# Shaping an antibody against CyaY

Our target is the iron donor protein CyaY from Tubulinosematidae. The site we will look at runs from a helix through a loop into a strand, with another helical stretch nearby.

Here is the target: MEKCNFNDSIKETLIKLYEKLFKSPFTSDIDLNNNVLTWKVANIGDYVFNKQSPTKQLWISSPISGPIKFDFVDCKFYNKKSDLFFKKYIRNELSSIKLRHNEK

And here is our starting antibody Fv: VH: QVQLKESGPGLVAPSQSLSITCTVSGFQLTRYFVNWVRQPPGKGLEWLGMIKLFIKTNYNSALKSRLSISKDNSKSQVFLKMNSLHTDDTARYYCARQYNGGFHYWGQGTTLTVSS VL: DIQMTQSPASLSASVGETVTITCRASGNINLEVAWYQQKQGKSPQLLVYYTDFLADGVPSRFSGSGSGTQYSLKINSLQPEDFGSYYCQHSFNDPYTFGGGTKLEIK

Co-folded model of the target and the binder:
Amino acid sequence: MEKCNFNDSIKETLIKLYEKLFKSPFTSDIDLNNNVLTWKVANIGDYVFNKQSPTKQLWISSPISGPIKFDFVDCKFYNKKSDLFFKKYIRNELSSIKLRHNEK
Amino acid sequence: QVQLKESGPGLVAPSQSLSITCTVSGFQLTRYFVNWVRQPPGKGLEWLGMIKLFIKTNYNSALKSRLSISKDNSKSQVFLKMNSLHTDDTARYYCARQYNGGFHYWGQGTTLTVSS
Amino acid sequence: DIQMTQSPASLSASVGETVTITCRASGNINLEVAWYQQKQGKSPQLLVYYTDFLADGVPSRFSGSGSGTQYSLKINSLQPEDFGSYYCQHSFNDPYTFGGGTKLEIK
């Protein structure tokens, strides 16, 4: 019994991410269109979260930590090189943004 | 300028249904969440529910079976429907625009009285 | 559901004093708290969001703080226009909930 697929999982992940980031006080702009989520963070820079169908990956460009890719593994998005699940990655990025905000 | 304005029936009998419209201007409903909040006379604020950008809704757990929130983006309107009214539903009803973790803009509210 | 326990329920203070209103969440809300002021007969107005961000036009004598389950709104150098009701509210998860409110009266 197959429980999940990449196309449904990435769509749900991007919609949930959009809703989480929309609530962030650091957001100056956010847009989700054609499986590309663009997030502009005040005084820091722009994130891009992009679906990569040929490789079944989630690609991210972070103005803080640079590029990273997440593989679709067991219904989750995971980066083997850093041993990070996507949810933990996002928590780490939000924490870093808060720290930079507090530094002035 | 961002504005929200609630309009409703004012007085409704018990067991009937409520329909309140929030008409918005100065922003697009495709870009902001809208929340509904009520306040019984002399009492505190109670969150009722919300409608998000992709028509997904969330509701107060205790009222969930009686509530429906919808919107018409082209008319700039958000709708609150509540069924099976009782006198405890007497309150002032607000709609509010959510952005970045706060409700930055509120309507003036509209009063609903449920009385037999 | 996460409940917000707000205290005190009422508070009297003199102009120039500093007051603190607190909210305790029944679970961790990860800084996702807002504070609202409501003057009699008026709609609520946002003071603070995400724990410590001031809304536009809010005087700097208002400040928020906290983490985890414990959050506070502080009003320094209380002014006559600050009397009214204050509410905390979390937006961490569904459903959102408000605290029970604090009525602030000026002596």
């Amino acid at each position: 019994m197959e429980k999940c697929n990449f196309n449904d999982s990435i769509k749900e992940t991007l919609i949930k991410l959009y809703e989480k980031l929309f609530k962030s006080p650091f957001t100056s702009d956010i847009d989700l269109n054609n499986n590309v989520l663009t997030w502009k963070v005040a005084n820091i820079g722009d994130y891009v979260f992009n679906k990569q169908s040929p490789t079944k990956q989630l690609w991210i460009s972070s103005p803080i930590s640079g590029p990273i890719k997440f593989d679709f593994v067991d219904c989750k998005f995971y980066n083997k090189k850093s041993d990070l699940f996507f949810k933990k990655y996002i928590r780490n990025e939000l924490s870093s943004i808060k720290l930079r905000h507090n530094e002035k | 300028q961002v504005q929200l304005k609630e309009s409703g029936p004012g007085l409704v009998a018990p067991s009937q249904s409520l329909s309140i419209t929030c008409t918005v201007s100065g922003f697009q409903l495709t870009r902001y969440f809208v929340n509904w909040v009520r306040q019984p006379p002399g009492k505190g604020l109670e969150w009722l529910g919300m409608i998000k950008l992709f028509i997904k809704t969330n509701y107060n757990s205790a009222l969930k079976s009686r509530l429906s929130i919808s919107k018409d983006n082209s008319k700039s309107q958000v709708f609150l429907k509540m069924n099976s009214l009782h006198t405890d539903d007497t309150a002032r009803y607000y709609c509010a625009r959510q952005y970045n973790g706060g409700f930055h803009y509120w309507g003036q509210g509209t009063t609903l009285t449920v009385s037999s | 559901d996460i409940q917000m326990t707000q205290s005190p329920a009422s508070l009297s203070a003199s102009v120039g004093e500093t007051v603190t209103i607190t909210c305790r969440a029944s679970g961790n809300i990860n800084l996702e708290v807002a504070w609202y002021q409501q003057k009699q007969g008026k709609s609520p107005q946002l003071l603070v969001y995400y724990t410590d961000f001031l809304a536009d036009g809010v005087p700097s004598r208002f400040s928020g703080s906290g983490s985890g389950t414990q959050y506070s709104l502080k009003i320094n150098s209380l002014q006559p226009e600050d009397f009214g009701s204050y509410y905390c509210q979390h937006s961490f998860n569904d459903p959102y909930t408000f605290g029970g409110g604090t009525k602030l009266e000026i002596k």

Every structure and outcome you will meet is a computed prediction, and none has been measured in a laboratory. Numbering is sequential along each chain, and antibody residues are labelled heavy or light. Each mutant is built on, and compared with, the best design so far, which we call the incumbent.

## Heavy tyrosine 99 to phenylalanine

We begin in CDR-H3, where heavy Tyr99 only grazes target Phe22 and Thr27. With phenylalanine there, the antibody ends up binding better in the prediction, and this mutant becomes the incumbent.

The new ring settles against target Phe22, Thr27 and Ser28, perhaps because it no longer has a hydroxyl to accommodate. Heavy Arg31 also picks up target Tyr18, Asp29 and Asp31, while heavy Lys52 loses its packing against target Glu19, and light Asp52 its salt bridge to target Lys98.

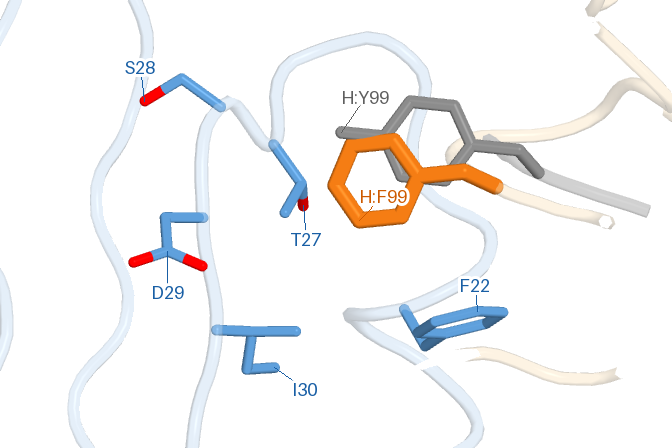
Heavy tyrosine 99 (gray) to phenylalanine (orange), with target Phe22, Thr27 and Ser28 in blue. Throughout, dashed lines are the polar contacts of just the one model drawn; only those that persist from model to model count as bonds in the text.

## Heavy leucine 53 to arginine

Heavy Leu53, in CDR-H2, rests against target Tyr18. The antibody bearing arginine here is predicted to engage the target far less tightly than the incumbent does, so leucine stays.

No reliable pose emerges. A long, charged side chain may fit poorly beside that aromatic ring.

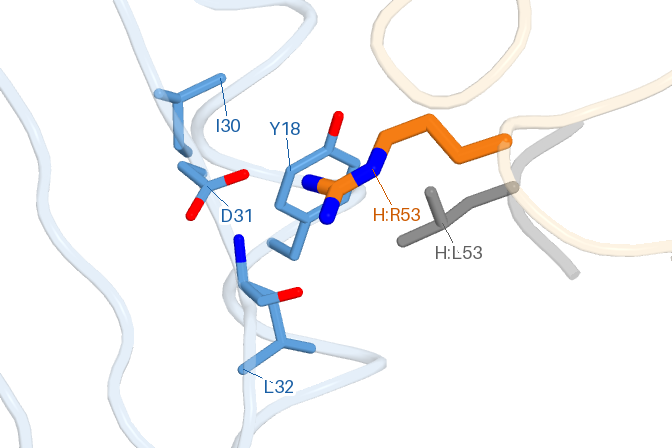
Heavy leucine 53 to arginine, overlaid on the earlier pose near target Tyr18, Asp31 and Leu32.

## Light phenylalanine 53 to histidine

Light Phe53, in CDR-L2, lies against target Pro25, Phe26 and His101. In the histidine mutant, the modelled bond with the target is far weaker, and we keep phenylalanine.

The placement is too uncertain for us to read contacts, but a smaller, more polar ring plausibly covers this largely nonpolar patch less well.

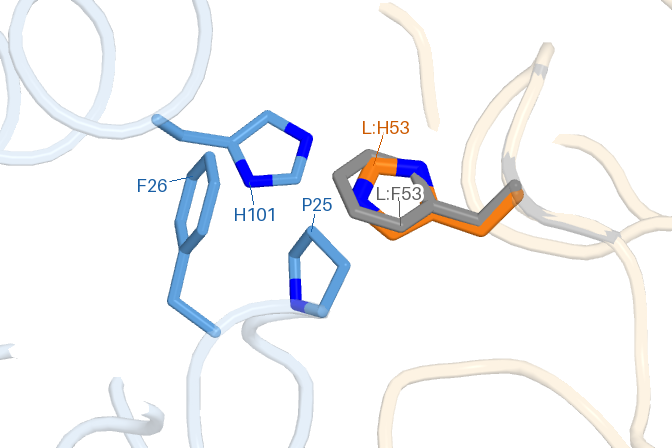
Light phenylalanine 53 to histidine, overlaid on the earlier pose near target Pro25, Phe26 and His101.

## Light tyrosine 50 to phenylalanine

In the same loop, light Tyr50 leans on target Pro25, and this mutation removes its hydroxyl. The computed verdict on binding is steady, so the incumbent stands.

Phenylalanine meets the proline too, suggesting that the ring does the work.

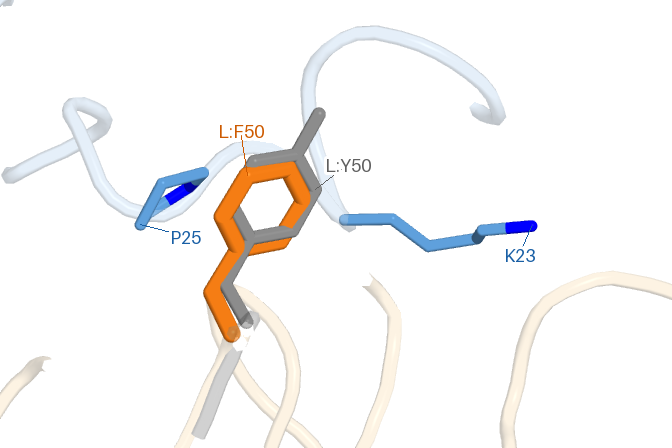
Light tyrosine 50 to phenylalanine, beside target Lys23 and Pro25.

## Heavy arginine 31 to lysine and heavy leucine 53 to alanine

Heavy Arg31, in CDR-H1, makes a backbone hydrogen bond to target Tyr18 and salt bridges to target Asp29 and Asp31, also packing against the latter. Heavy Leu53 touches the same tyrosine. When we examine binding for the double mutant, the result is a predicted gain, and both mutations carry forward.

Lysine keeps the hydrogen bond and both bridges. Alanine scarcely reaches target Tyr18, which gains heavy Phe54 as a partner and loses heavy Phe33. The smaller residue may make room for its neighbour's ring, though we cannot credit either mutation alone.

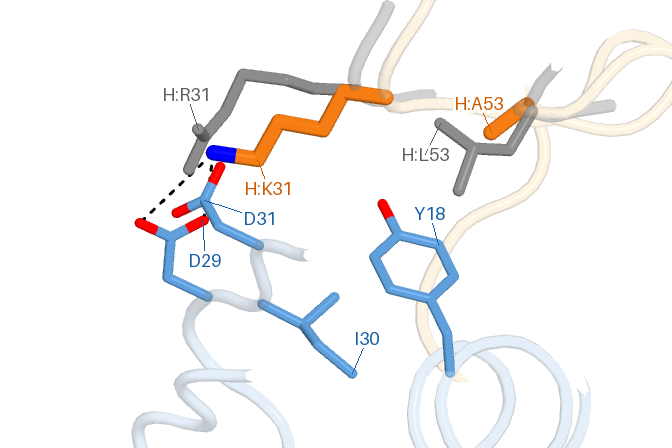
Heavy arginine 31 to lysine and heavy leucine 53 to alanine, with target Tyr18, Asp29 and Asp31.

## Heavy phenylalanine 99 to tryptophan and light tyrosine 50 to leucine

Heavy Phe99 sits against target Phe22, Thr27 and Ser28, and light Tyr50 against target Pro25. With this pair of mutations, the antibody ends up binding far worse in the model, and neither is kept.

There is no trustworthy pose to inspect. Tryptophan may be too bulky, leucine may be a poor substitute for a flat ring, or both.

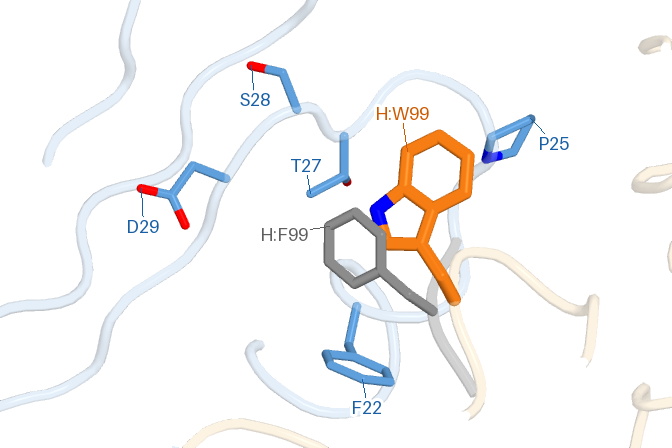
Heavy phenylalanine 99 to tryptophan, overlaid on the earlier pose near target Phe22, Thr27 and Ser28.

## Heavy tyrosine 32 to phenylalanine

Back in CDR-H1, heavy Tyr32 contacts target Phe22. The antibody bearing phenylalanine is expected to engage the target about as tightly as the incumbent, so tyrosine remains.

The two rings still meet, and the hydroxyl appears dispensable.

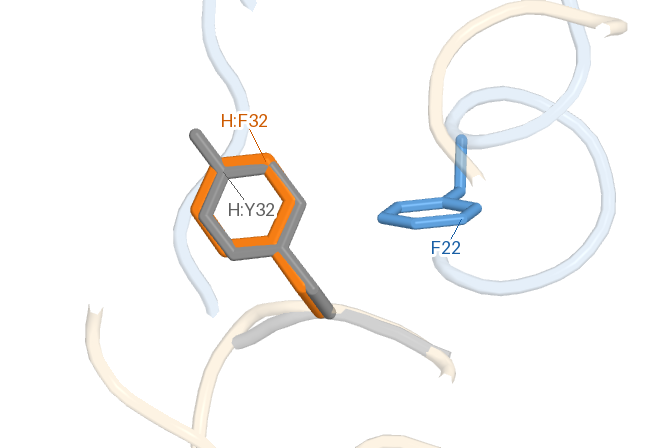
Heavy tyrosine 32 to phenylalanine, beside target Phe22.

## Heavy lysine 31 to methionine and heavy phenylalanine 33 to aspartate

Heavy Lys31 pairs with target Asp29 and Asp31 while its backbone bonds to target Tyr18, and heavy Phe33 covers target Glu19 and Phe22. In this mutant, the predicted bond with the target is far weaker, and we discard both mutations.

The pose is unresolved, but chemistry offers two suspects. Methionine cannot form salt bridges, and aspartate replaces a ring with a negative charge near target Glu19.

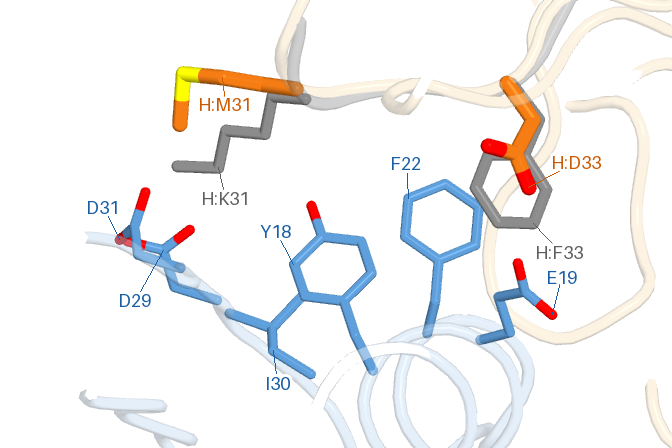
Heavy lysine 31 to methionine and heavy phenylalanine 33 to aspartate, overlaid on the earlier pose near target Glu19, Phe22, Asp29 and Asp31.

## Heavy tyrosine 32 to phenylalanine and light tyrosine 50 to methionine

These tyrosines touch target Phe22 and Pro25, respectively. With both replaced, the computed verdict is much worse binding, and the incumbent stays.

The antibody shifts, and neither new residue holds a consistent contact. Heavy Lys31 loses its bridge to target Asp31, heavy Phe33 leaves target Glu19, and heavy Phe99 leaves target Ser28. Since the heavy mutation is neutral alone, suspicion falls on methionine, or on the combination.

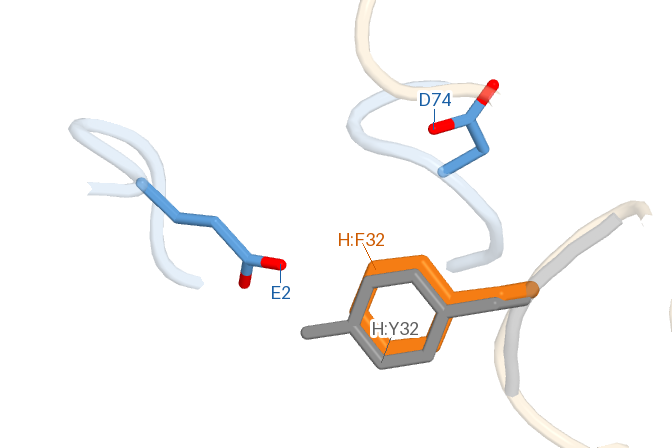
Heavy tyrosine 32 to phenylalanine, with the earlier antibody overlaid on the mutant's pose near target Glu2 and Asp74.

## Heavy lysine 52 to phenylalanine and light glutamate 32 to aspartate

Now consider two salt bridges: heavy Lys52 in CDR-H2 with target Glu19, which it also lies along, and light Glu32 in CDR-L1 with target Lys23. Examining this mutant's binding, we find a predicted loss, so both original residues stay.

Phenylalanine retains the packing without the charge pairing, and aspartate, probably too short, makes no lasting contact. The backbone hydrogen bond from light Ser91 to target Lys23 also disappears. Either mutation could be responsible for the loss.

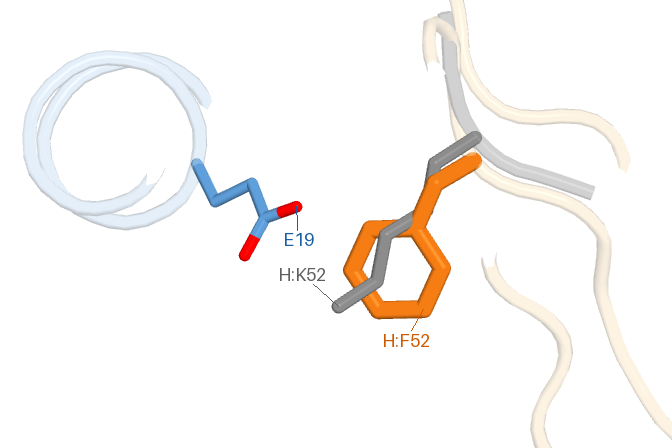
Heavy lysine 52 to phenylalanine, beside target Glu19.

## Heavy glutamine 98 to glutamate

Heavy Gln98, in CDR-H3, rests on target Phe22. With glutamate there, the antibody ends up with better predicted binding, and we have a new incumbent.

Glutamate only brushes target Phe22 and Lys23, so direct contacts do not explain the gain. Attraction to the lysine's positive charge is possible, although no salt bridge appears.

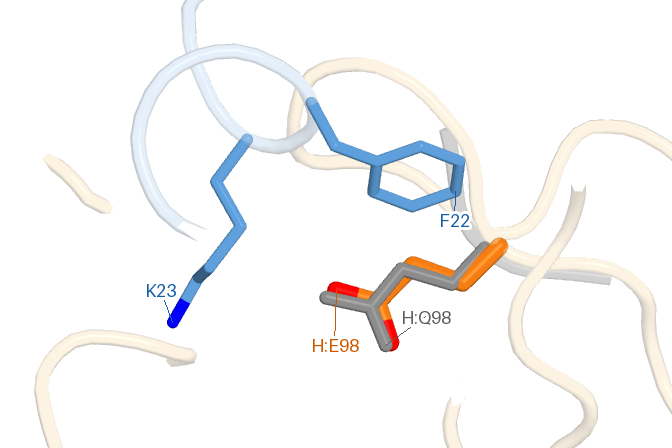
Heavy glutamine 98 to glutamate, beside target Phe22 and Lys23.

## Heavy phenylalanine 54 to tyrosine and heavy glutamate 98 to tryptophan

Heavy Phe54, in CDR-H2, nestles against target Ile15, Tyr18 and Leu32, while heavy Glu98 skims target Phe22 and Lys23. The antibody bearing both mutations is predicted to engage the target far less tightly, and we keep neither.

Tyrosine gains a hydrogen bond to the backbone of target Leu32 but leaves target Ile15, and tryptophan lies against target Phe22. Light Phe92 gains a backbone hydrogen bond to target Lys23, while heavy Lys52 loses packing against target Glu19. These trades do not readily explain so large a drop; added bulk or the lost charge may matter.

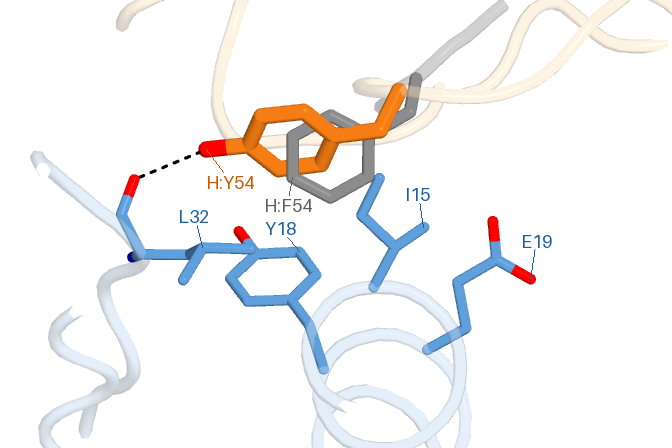
Heavy phenylalanine 54 to tyrosine, with target Ile15, Tyr18 and Leu32.

## Heavy threonine 30 to serine

Heavy Thr30, in CDR-H1, just reaches target Tyr18. In the serine mutant, the modelled bond with the target is about as strong as before, and the incumbent holds.

Serine makes no regular contact, so that faint touch probably contributes little.

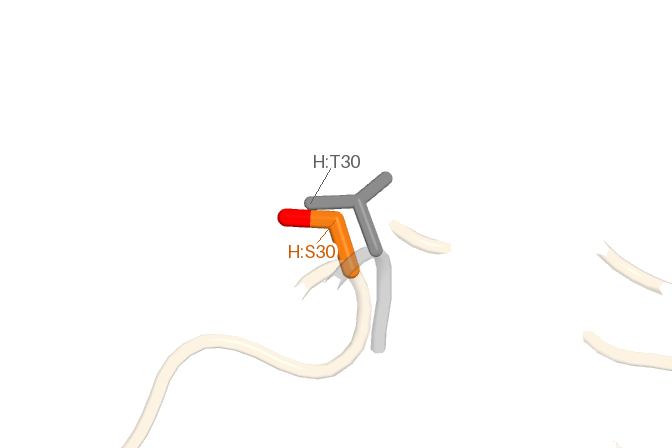
Heavy threonine 30 to serine, with no target residue close enough to draw.

## Heavy phenylalanine 103 to leucine

Heavy Phe103 belongs to CDR-H3 but has no persistent contact with the target. With leucine there, the computed verdict on binding is steady, and phenylalanine stays.

Leucine finds no partner on the target either, which likely explains the indifference.

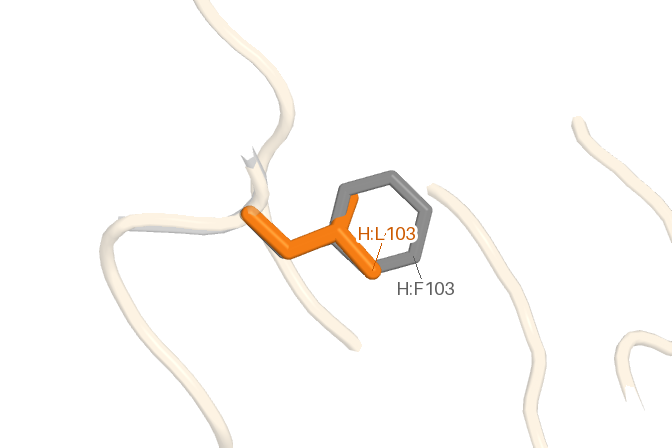
Heavy phenylalanine 103 to leucine, with no target residue near enough to show.

## Heavy phenylalanine 33 to tyrosine and heavy alanine 53 to leucine

Heavy Phe33 spans target Glu19 and Phe22, and heavy Ala53 grazes target Tyr18. When we examine binding for this pair, the result is a predicted loss, and the incumbent remains.

Leucine regains its packing against target Tyr18, but tyrosine keeps only target Phe22. Heavy Lys31 loses its bridge to target Asp31, and heavy Tyr32 and Lys52 lose packing against target Phe22 and Glu19, respectively. Extra bulk at either position may unsettle these neighbours.

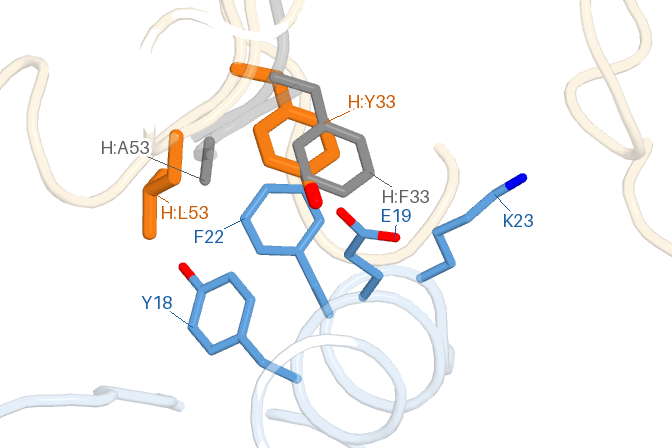
Heavy phenylalanine 33 to tyrosine and heavy alanine 53 to leucine, with target Tyr18, Glu19 and Phe22.

## What this target wants

The best design overall carries four heavy mutations: arginine 31 to lysine, leucine 53 to alanine, glutamine 98 to glutamate and tyrosine 99 to phenylalanine. Its predicted binding is far better than the starting antibody's, and its interface is modelled with confidence.

Here is its sequence: VH: QVQLKESGPGLVAPSQSLSITCTVSGFQLTKYFVNWVRQPPGKGLEWLGMIKAFIKTNYNSALKSRLSISKDNSKSQVFLKMNSLHTDDTARYYCAREFNGGFHYWGQGTTLTVSS VL: DIQMTQSPASLSASVGETVTITCRASGNINLEVAWYQQKQGKSPQLLVYYTDFLADGVPSRFSGSGSGTQYSLKINSLQPEDFGSYYCQHSFNDPYTFGGGTKLEIK

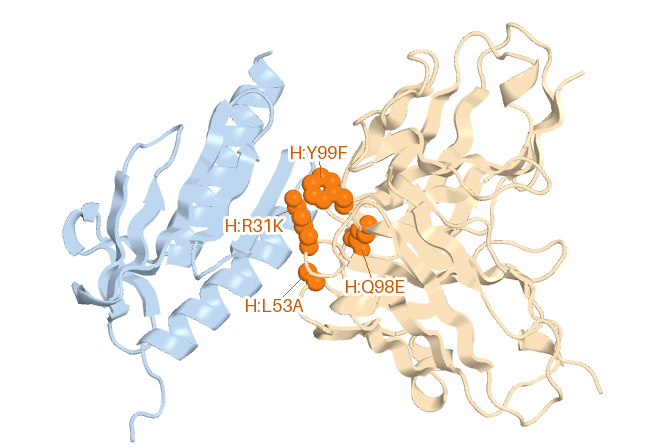
The whole final complex, with the target pale blue, the antibody pale orange and the changed side chains as orange spheres.

The predictions favor aromatic rings over three patches. Heavy Tyr32, Phe33 and Phe99 gather around target Phe22; heavy Phe54 covers target Ile15, Tyr18 and Leu32; and light Tyr49, Tyr50 and Phe53 surround target Pro25. Hydrogen bonds tie heavy Asn100 to the backbone of target Phe22 and Thr27, and the backbone of light Ser91 to target Lys23.

They also favor complementary charges: heavy Lys31 for target Asp29 and Asp31, heavy Lys52 for target Glu19, and light Glu32 for target Lys23, with heavy Glu98 nearby. Heavy position 99 does best with phenylalanine, and heavy position 53 may prefer a small side chain.

Most directly, the predictions argue against arginine at heavy 53 and histidine at light 53. With less certainty, because those mutations come in pairs, they discourage breaking the salt bridges, removing the rings at heavy 33 or light 50, and crowding heavy 98 or 99 with tryptophan.